The starting design is a 65-residue minibinder of three helices, modelled against an MmcQ/YjbR family DNA-binding protein from Bacteroidota. Its second helix lies across the target's strands and neighbouring loops. The structures and binding effects described here, however plausible, are computed predictions and have not been measured.

Target sequence: MNIEEFREYCLSIKGSEEQFSLQTKKILVFKVVSKVFAYLLIEPEDSIFKAYLKCDPERSVELRESYHGINPDKFVTLMWNWITLESDVPDELIKELIQHSADEVIKKLPKKKQEEYRLL

Starting design: MSAREYAEETKSLLRELAAAGDEGALFALAVVEDAMQDPYASEEELIEFFVRVRQRARDAIRARQ

At the centre, binder Phe27 sits among the target's Ile27, Tyr39, Leu41, Tyr52 and Trp82. On one flank, all three binder helices close around target Phe75, using Leu14, Leu17, Ala25, Ala28, Val53, Arg56 and Ala60. On the other, binder Arg15 and Glu33 hydrogen bond to target Gln23. Binder Asp22, Glu23 and Asp38 form salt bridges with target Lys74, Lys50 and Lys35, respectively. Each design below is made from, and compared with, the current lead, which at first is this one.

K11M improves predicted binding. Binder Lys11, in the first helix, only grazes target Gln23, whereas methionine settles against it, and binder Glu33 shifts to hydrogen bond with target Ser21. A flexible, uncharged side chain probably suits the edge of this loop better than a charged one. This design becomes the current lead.

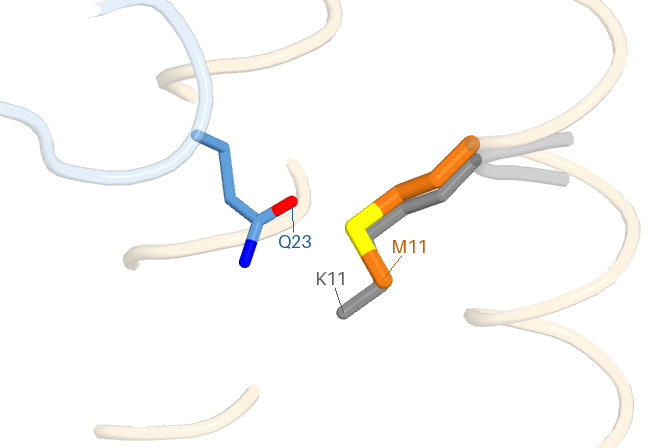
K11M beside target Gln23, with the old side chain in gray, the new one in orange and target residues in blue. Here and below, any dashes link polar atoms that lie close in one sampled model; a bond that most other predictions lack is treated as absent in the text.

With M11Q + G21K + A28F + E33Q, predicted binding is greatly reduced. Binder Lys21 gains a salt bridge to target Glu45, but Gln11 hardly reaches target Gln23 and Gln33 lacks the bond to target Ser21. Binder Phe28 puts a large ring against the target's Tyr52, Asp73 and Phe75. Crowding there is plausible, though the four effects cannot be separated.

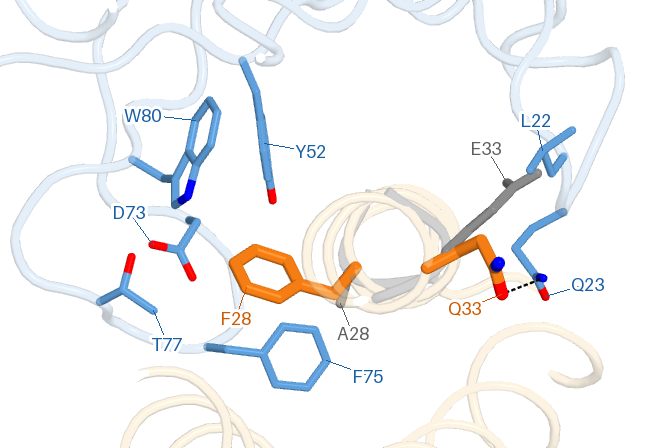
E33Q and A28F, with target Leu22, Gln23, Tyr52, Asp73 and Phe75.

A28S + P39E also reduces predicted binding sharply. Binder Ser28 still meets target Phe75, but brings a hydroxyl to a hydrophobic contact. In the loop after the second helix, Glu39 loses the proline's contact with target Ser34 and presumably its stiffening effect. Either replacement could be responsible.

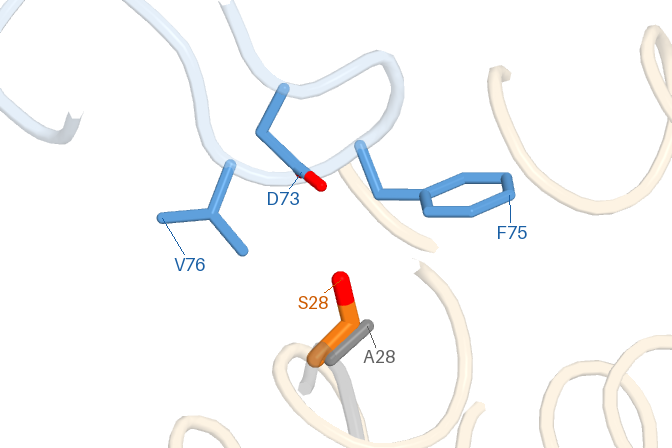
A28S, with target Asp73, Phe75 and Val76.

Predicted binding is reduced by A30V. Binder Ala30 faces target Ile27 and Tyr39, and valine keeps these neighbours while extending to target Ser21. Binder Glu33 loses its hydrogen bond to that serine, suggesting that the added nonpolar bulk disturbs a polar corner of the site.

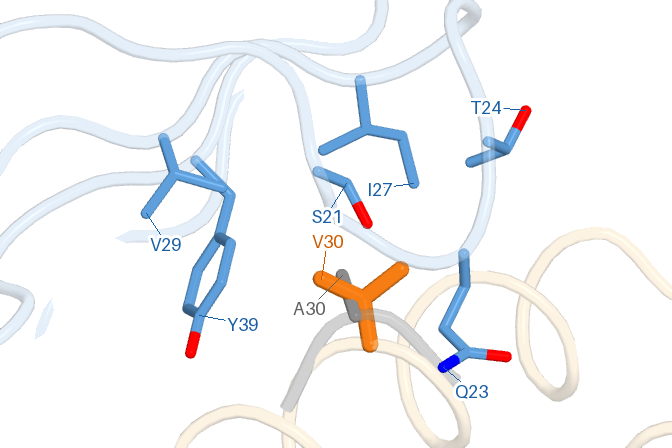
A30V, with target Ser21, Ile27 and Tyr39.

A30L leaves predicted binding much reduced. Leucine reaches beyond the alanine's partners to target Ser21 and Gln23, while binder Met11 and Arg15 both lose their hold on Gln23. The larger hydrocarbon seems to displace that target loop, so touching more residues need not mean fitting better.

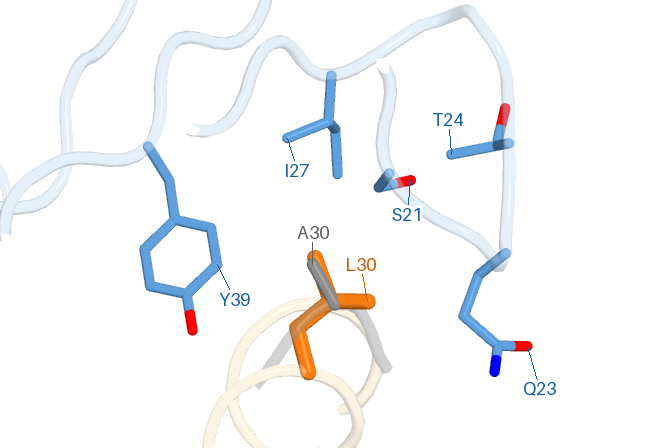
A30L, with target Ser21, Gln23, Ile27 and Tyr39.

For M11S + R15Y + P39D + R56I, predicted binding is reduced. Binder Ser11 scarcely reaches target Gln23, although Tyr15 hydrogen bonds to that residue's backbone. Binder Asp39 gives up target Ser34, and Ile56 stays against target Phe75 as the arginine does. The losses at binder positions 11 and 39 are possible causes, but neither is isolated.

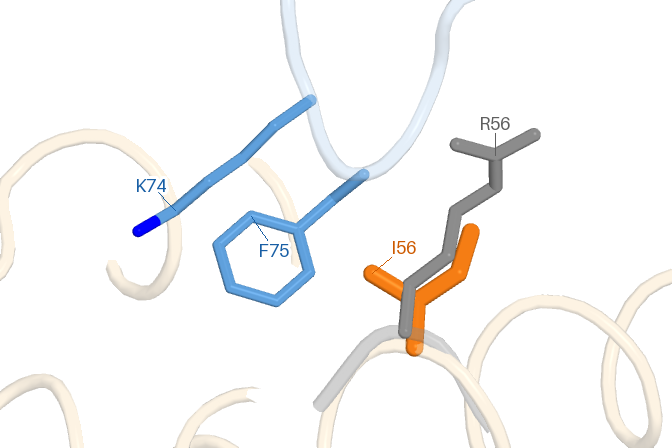
R56I, with target Lys74 and Phe75.

L14V + F27Y + E33R + Q37E brings a large reduction in predicted binding. The shorter binder Val14 lets go of target Phe75. Binder Tyr27 hydrogen bonds to the backbone of target Leu41 and Lys50 but leaves target Tyr52. Binder Arg33 loses the glutamate's bonds to the target loop from Ser21 to Gln23, and Glu37 loses a bond to target Lys31. The new bonds apparently cannot offset such widespread losses.

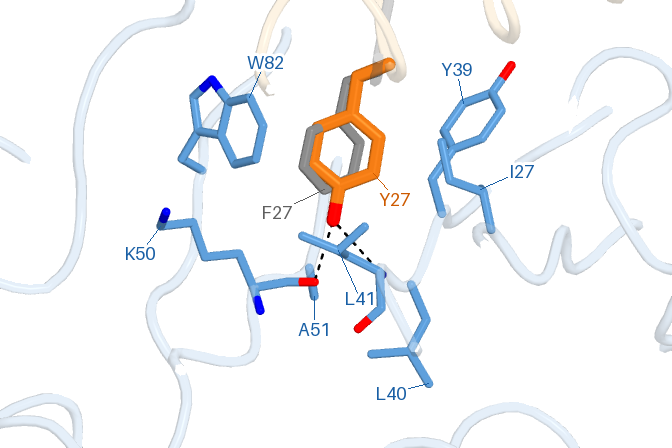
F27Y, with target Ile27, Tyr39, Leu41, Lys50 and Trp82.

With A30T + D34Q, predicted binding is improved. Binder Thr30 keeps the alanine's contacts and hydrogen bonds to target Ser21. Threonine is about the size of valine, so its hydroxyl may be what makes the bulk acceptable. Binder Gln34 trades the aspartate's salt bridge with target Lys31 and bond to Tyr39 for hydrogen bonds to target Gln19 and Lys31, and its longer side chain also rests on target Val29. The pair shares the credit and is carried forward in the current lead.

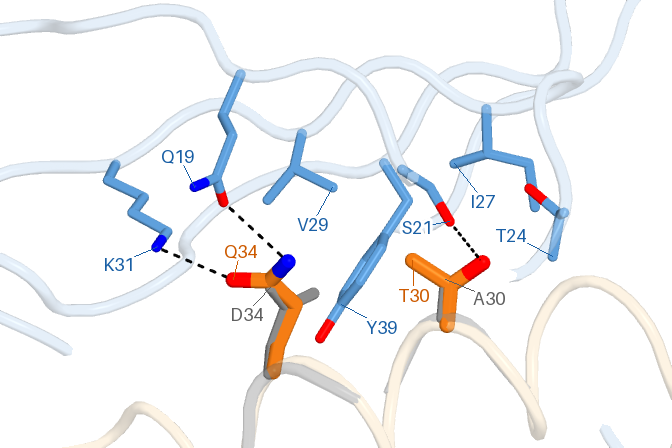
D34Q and A30T, with target Gln19, Ser21, Val29, Lys31 and Tyr39.

Predicted binding is heavily reduced by E23G + A25M + Q34E + Y40W. Binder Gly23 abandons the salt bridge to target Lys50 and the bond to the backbone of target Glu45, and glycine may also loosen the helix. Binder Glu34 pairs with target Lys31 but loses Gln19. Binder Met25 remains against target Phe75, and Trp40 largely repeats the tyrosine's contacts. Removing the side chain at position 23 is the most visible loss, though not a proven cause.

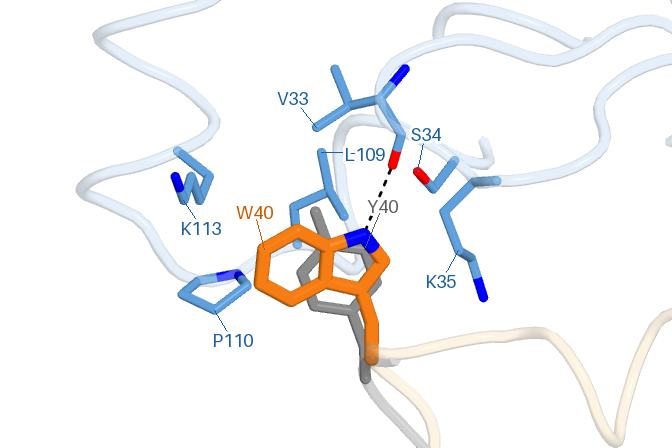
Y40W, with target Val33, Lys35, Leu109, Pro110 and Lys113.

L26I + F27I + Q34L + A57I reduces predicted binding. Binder Ile26 adds contact with target Lys26 and Ile27, and Ile57 reaches target Phe75. However, binder Ile27 covers less of the central patch, leaving target Leu41, Lys50 and Ala51, and Leu34 cannot hydrogen bond to target Gln19 or Lys31. The added hydrophobic contact appears not to compensate.

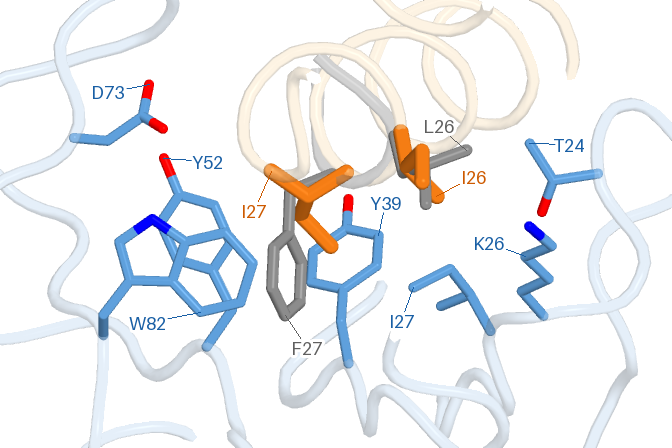
F27I and L26I, with target Thr24, Lys26, Ile27, Tyr39, Tyr52 and Trp82.

G24D gives reduced predicted binding. Binder Gly24, early in the second helix, only skims the target. Aspartate fills the space beside target Lys74 and Phe75 and hydrogen bonds to Trp82, but it also lies near the like charge of target Asp73. That repulsion, along with lost contacts from binder Asp22, Glu23 and Phe27, may outweigh the bond in this setting.

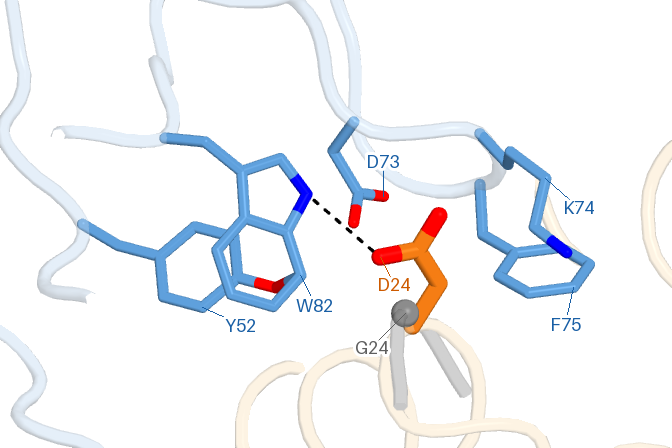
G24D, with target Asp73, Lys74, Phe75 and Trp82.

G24D + F27I + L29F + Y40D improves predicted binding. Binder Asp24 now hydrogen bonds to both target Trp82 and the backbone of Lys74, with no evident charge conflict with Asp73. Binder Ile27 keeps to the target's aromatic Tyr39, Tyr52 and Trp82, while Phe29 takes over the leucine's contacts with target Gln23 and Thr24. Binder Asp40 exchanges the tyrosine's broad contact for a salt bridge to target Lys113. Since G24D is unfavorable alone, its context matters; perhaps the smaller residue at binder position 27 lets the aspartate seat differently. All four replacements pass into the current lead.

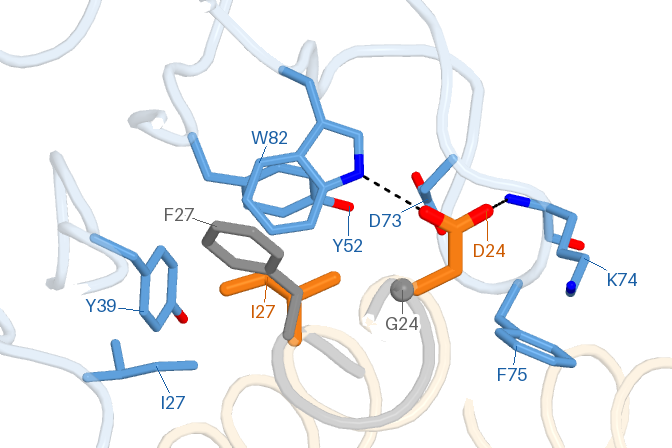
F27I and G24D, with target Tyr39, Tyr52, Asp73, Lys74, Phe75 and Trp82.

Under E23V + A28F, predicted binding is strongly reduced. Binder Val23 touches target Trp82 but forfeits the glutamate's links to target Leu41, Glu45 and Lys50. Binder Phe28 spreads over target Asp73, Phe75 and Thr77, while binder Leu17 and Ala25 lose Phe75. The ring may be prying that pocket apart, although its effect is entangled with that of the valine.

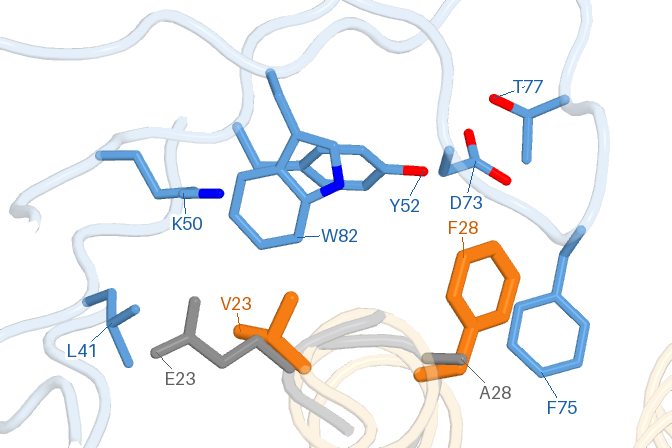
E23V and A28F, with target Leu41, Lys50, Asp73, Phe75, Thr77 and Trp82.

E23R leaves predicted binding essentially unchanged. Binder Glu23 pairs with target Lys50 while lying near target Asp46, and arginine reverses the arrangement, pairing with Asp46 while lying near Lys50. Both rest against target Leu41. With either charge finding a partner, length may matter more here than sign. The current lead keeps glutamate.

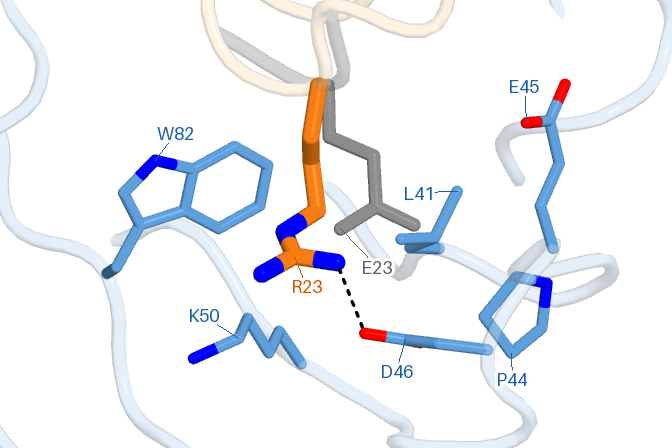
E23R, with target Leu41, Asp46, Lys50 and Trp82.

Predicted binding is far lower with R4K + F29L + V31I + Q34N. Binder position 4 stays clear of the target, and Ile31 meets the same target Tyr39, Tyr52 and Val76 as valine. Binder Leu29 loses target Thr24, while the shorter Asn34 bonds to target Tyr39 and no longer reaches Val29 or Lys31. Reduced reach at positions 29 and 34, or tight quarters at 31, could each contribute.

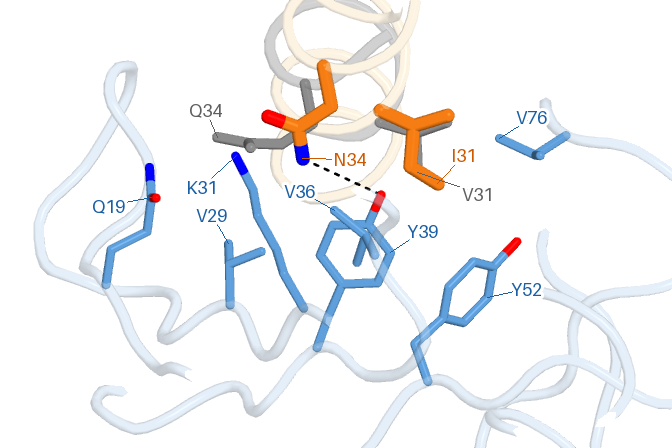
Q34N and V31I, with target Val29, Lys31, Val36, Tyr39, Tyr52 and Val76.

G21R makes no appreciable difference to predicted binding. In the loop before the binder's second helix, glycine hardly meets target Glu45, whereas arginine forms a salt bridge with it. Such a pair at the rim probably earns little, since water competes for both charges. The replacement is not kept.

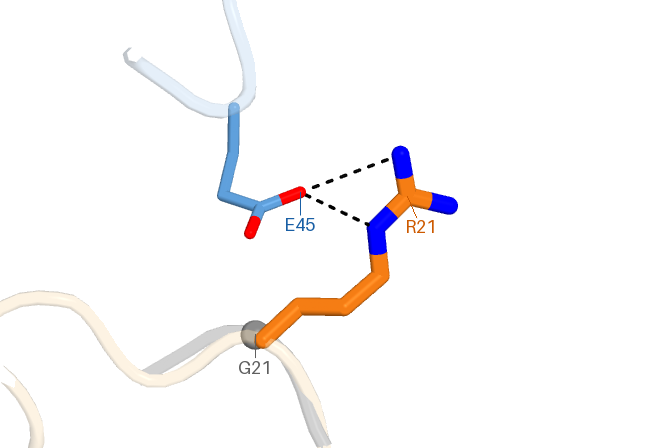
G21R, with target Glu45.

L26E + I27V reduces predicted binding substantially. Binder Glu26 gains a hydrogen bond to target Thr24 but loses the leucine's contact with target Ile27. Binder Val27 picks up that isoleucine yet no longer touches target Tyr39. Together they remove hydrophobic surface from the middle of the interface, a likely source of the decline.

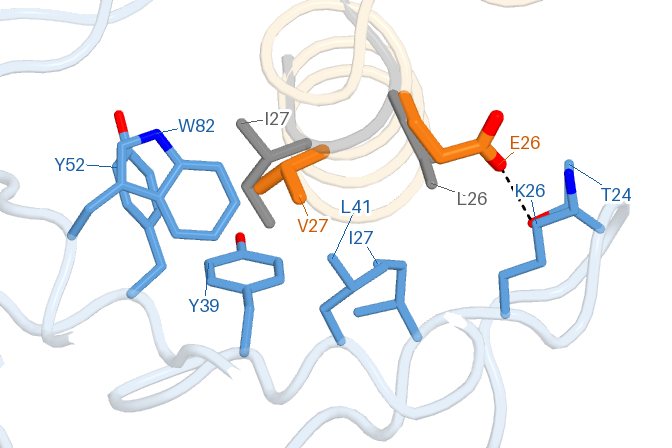
I27V and L26E, with target Thr24, Lys26, Ile27, Tyr39, Tyr52 and Trp82.

With M11K + L14F, predicted binding is again greatly reduced. In the current lead binder Met11 only brushes target Gln23, as does lysine, so the contacts at that position explain little. Binder Phe14 stays against target Phe75, but binder Ala25 loses that ring and Val31 loses target Tyr52. Extra bulk may distort the pocket, and restoring lysine also undoes an earlier gain.

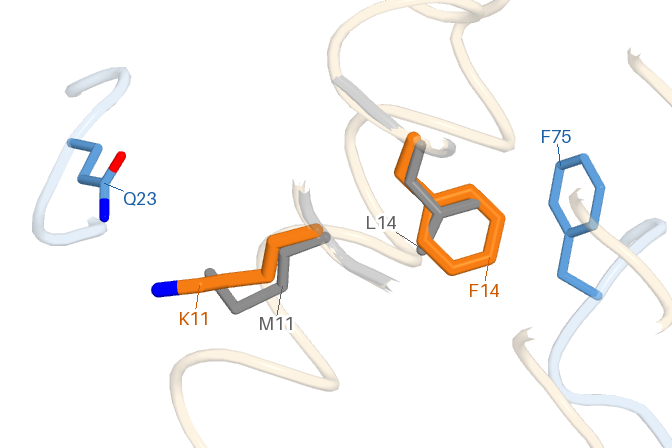
L14F and M11K, with target Gln23 and Phe75.

After L17G, predicted binding is about the same. Glycine removes the contact between binder Leu17 and target Phe75, and binder Val53 also slips off the ring. The contacts do not explain this tolerance, though the rest of the pocket may suffice. The current lead retains leucine.

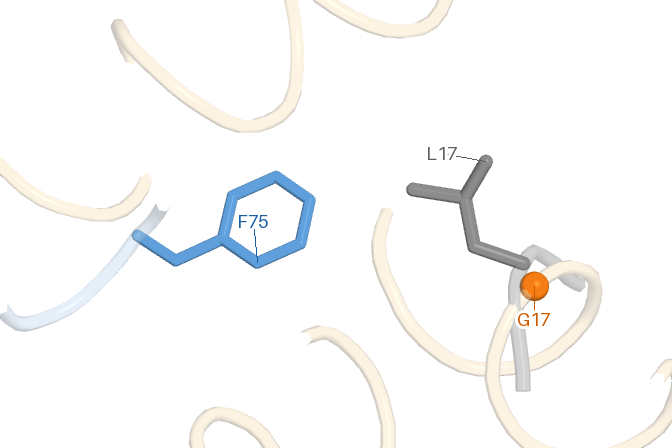
L17G, with target Phe75.

The best design overall carries K11M + G24D + F27I + L29F + A30T + D34Q + Y40D. Its predicted binding is greatly improved over the start, and its interface is modelled with confidence.

Final design: MSAREYAEETMSLLRELAAAGDEDALIAFTVVEQAMQDPDASEEELIEFFVRVRQRARDAIRARQ

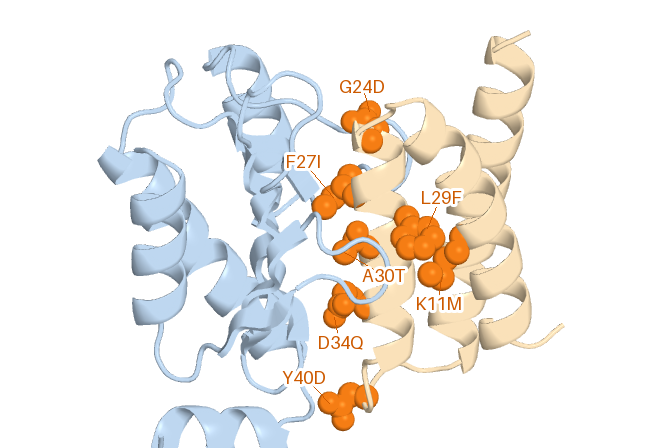
The whole final complex, with the target in pale blue, the binder in pale orange and side chains that differ from the start as orange spheres.

The predictions favor a binder that covers the target's Ile27, Tyr39, Tyr52 and Trp82 with hydrophobic side chains at binder positions 26, 27 and 31, and cups target Phe75 with Leu14, Ala25, Ala28 and the third helix. Designs that alter binder Leu14 or Ala28 all fare poorly, though always with other replacements present, while Leu17 appears dispensable. Binder Asp24 and Ile27 are supported only as a set with Phe29, against target Gln23 and Thr24, and Asp40, opposite target Lys113.

Around this core, the predictions favor methionine over lysine at binder position 11, and a compact, polar threonine at 30 together with a glutamine at 34 that reaches target Val29 and Lys31. Binder Glu33 holds the backbone of target Leu22 and Gln23, and position 23 accepts a long side chain of either charge between target Asp46 and Lys50. They argue against valine or leucine at binder position 30, against adding Asp24 alone, and, less directly, against large rings at 14 or 28 and against losing Pro39. An extra salt bridge to target Glu45 brings no predicted benefit.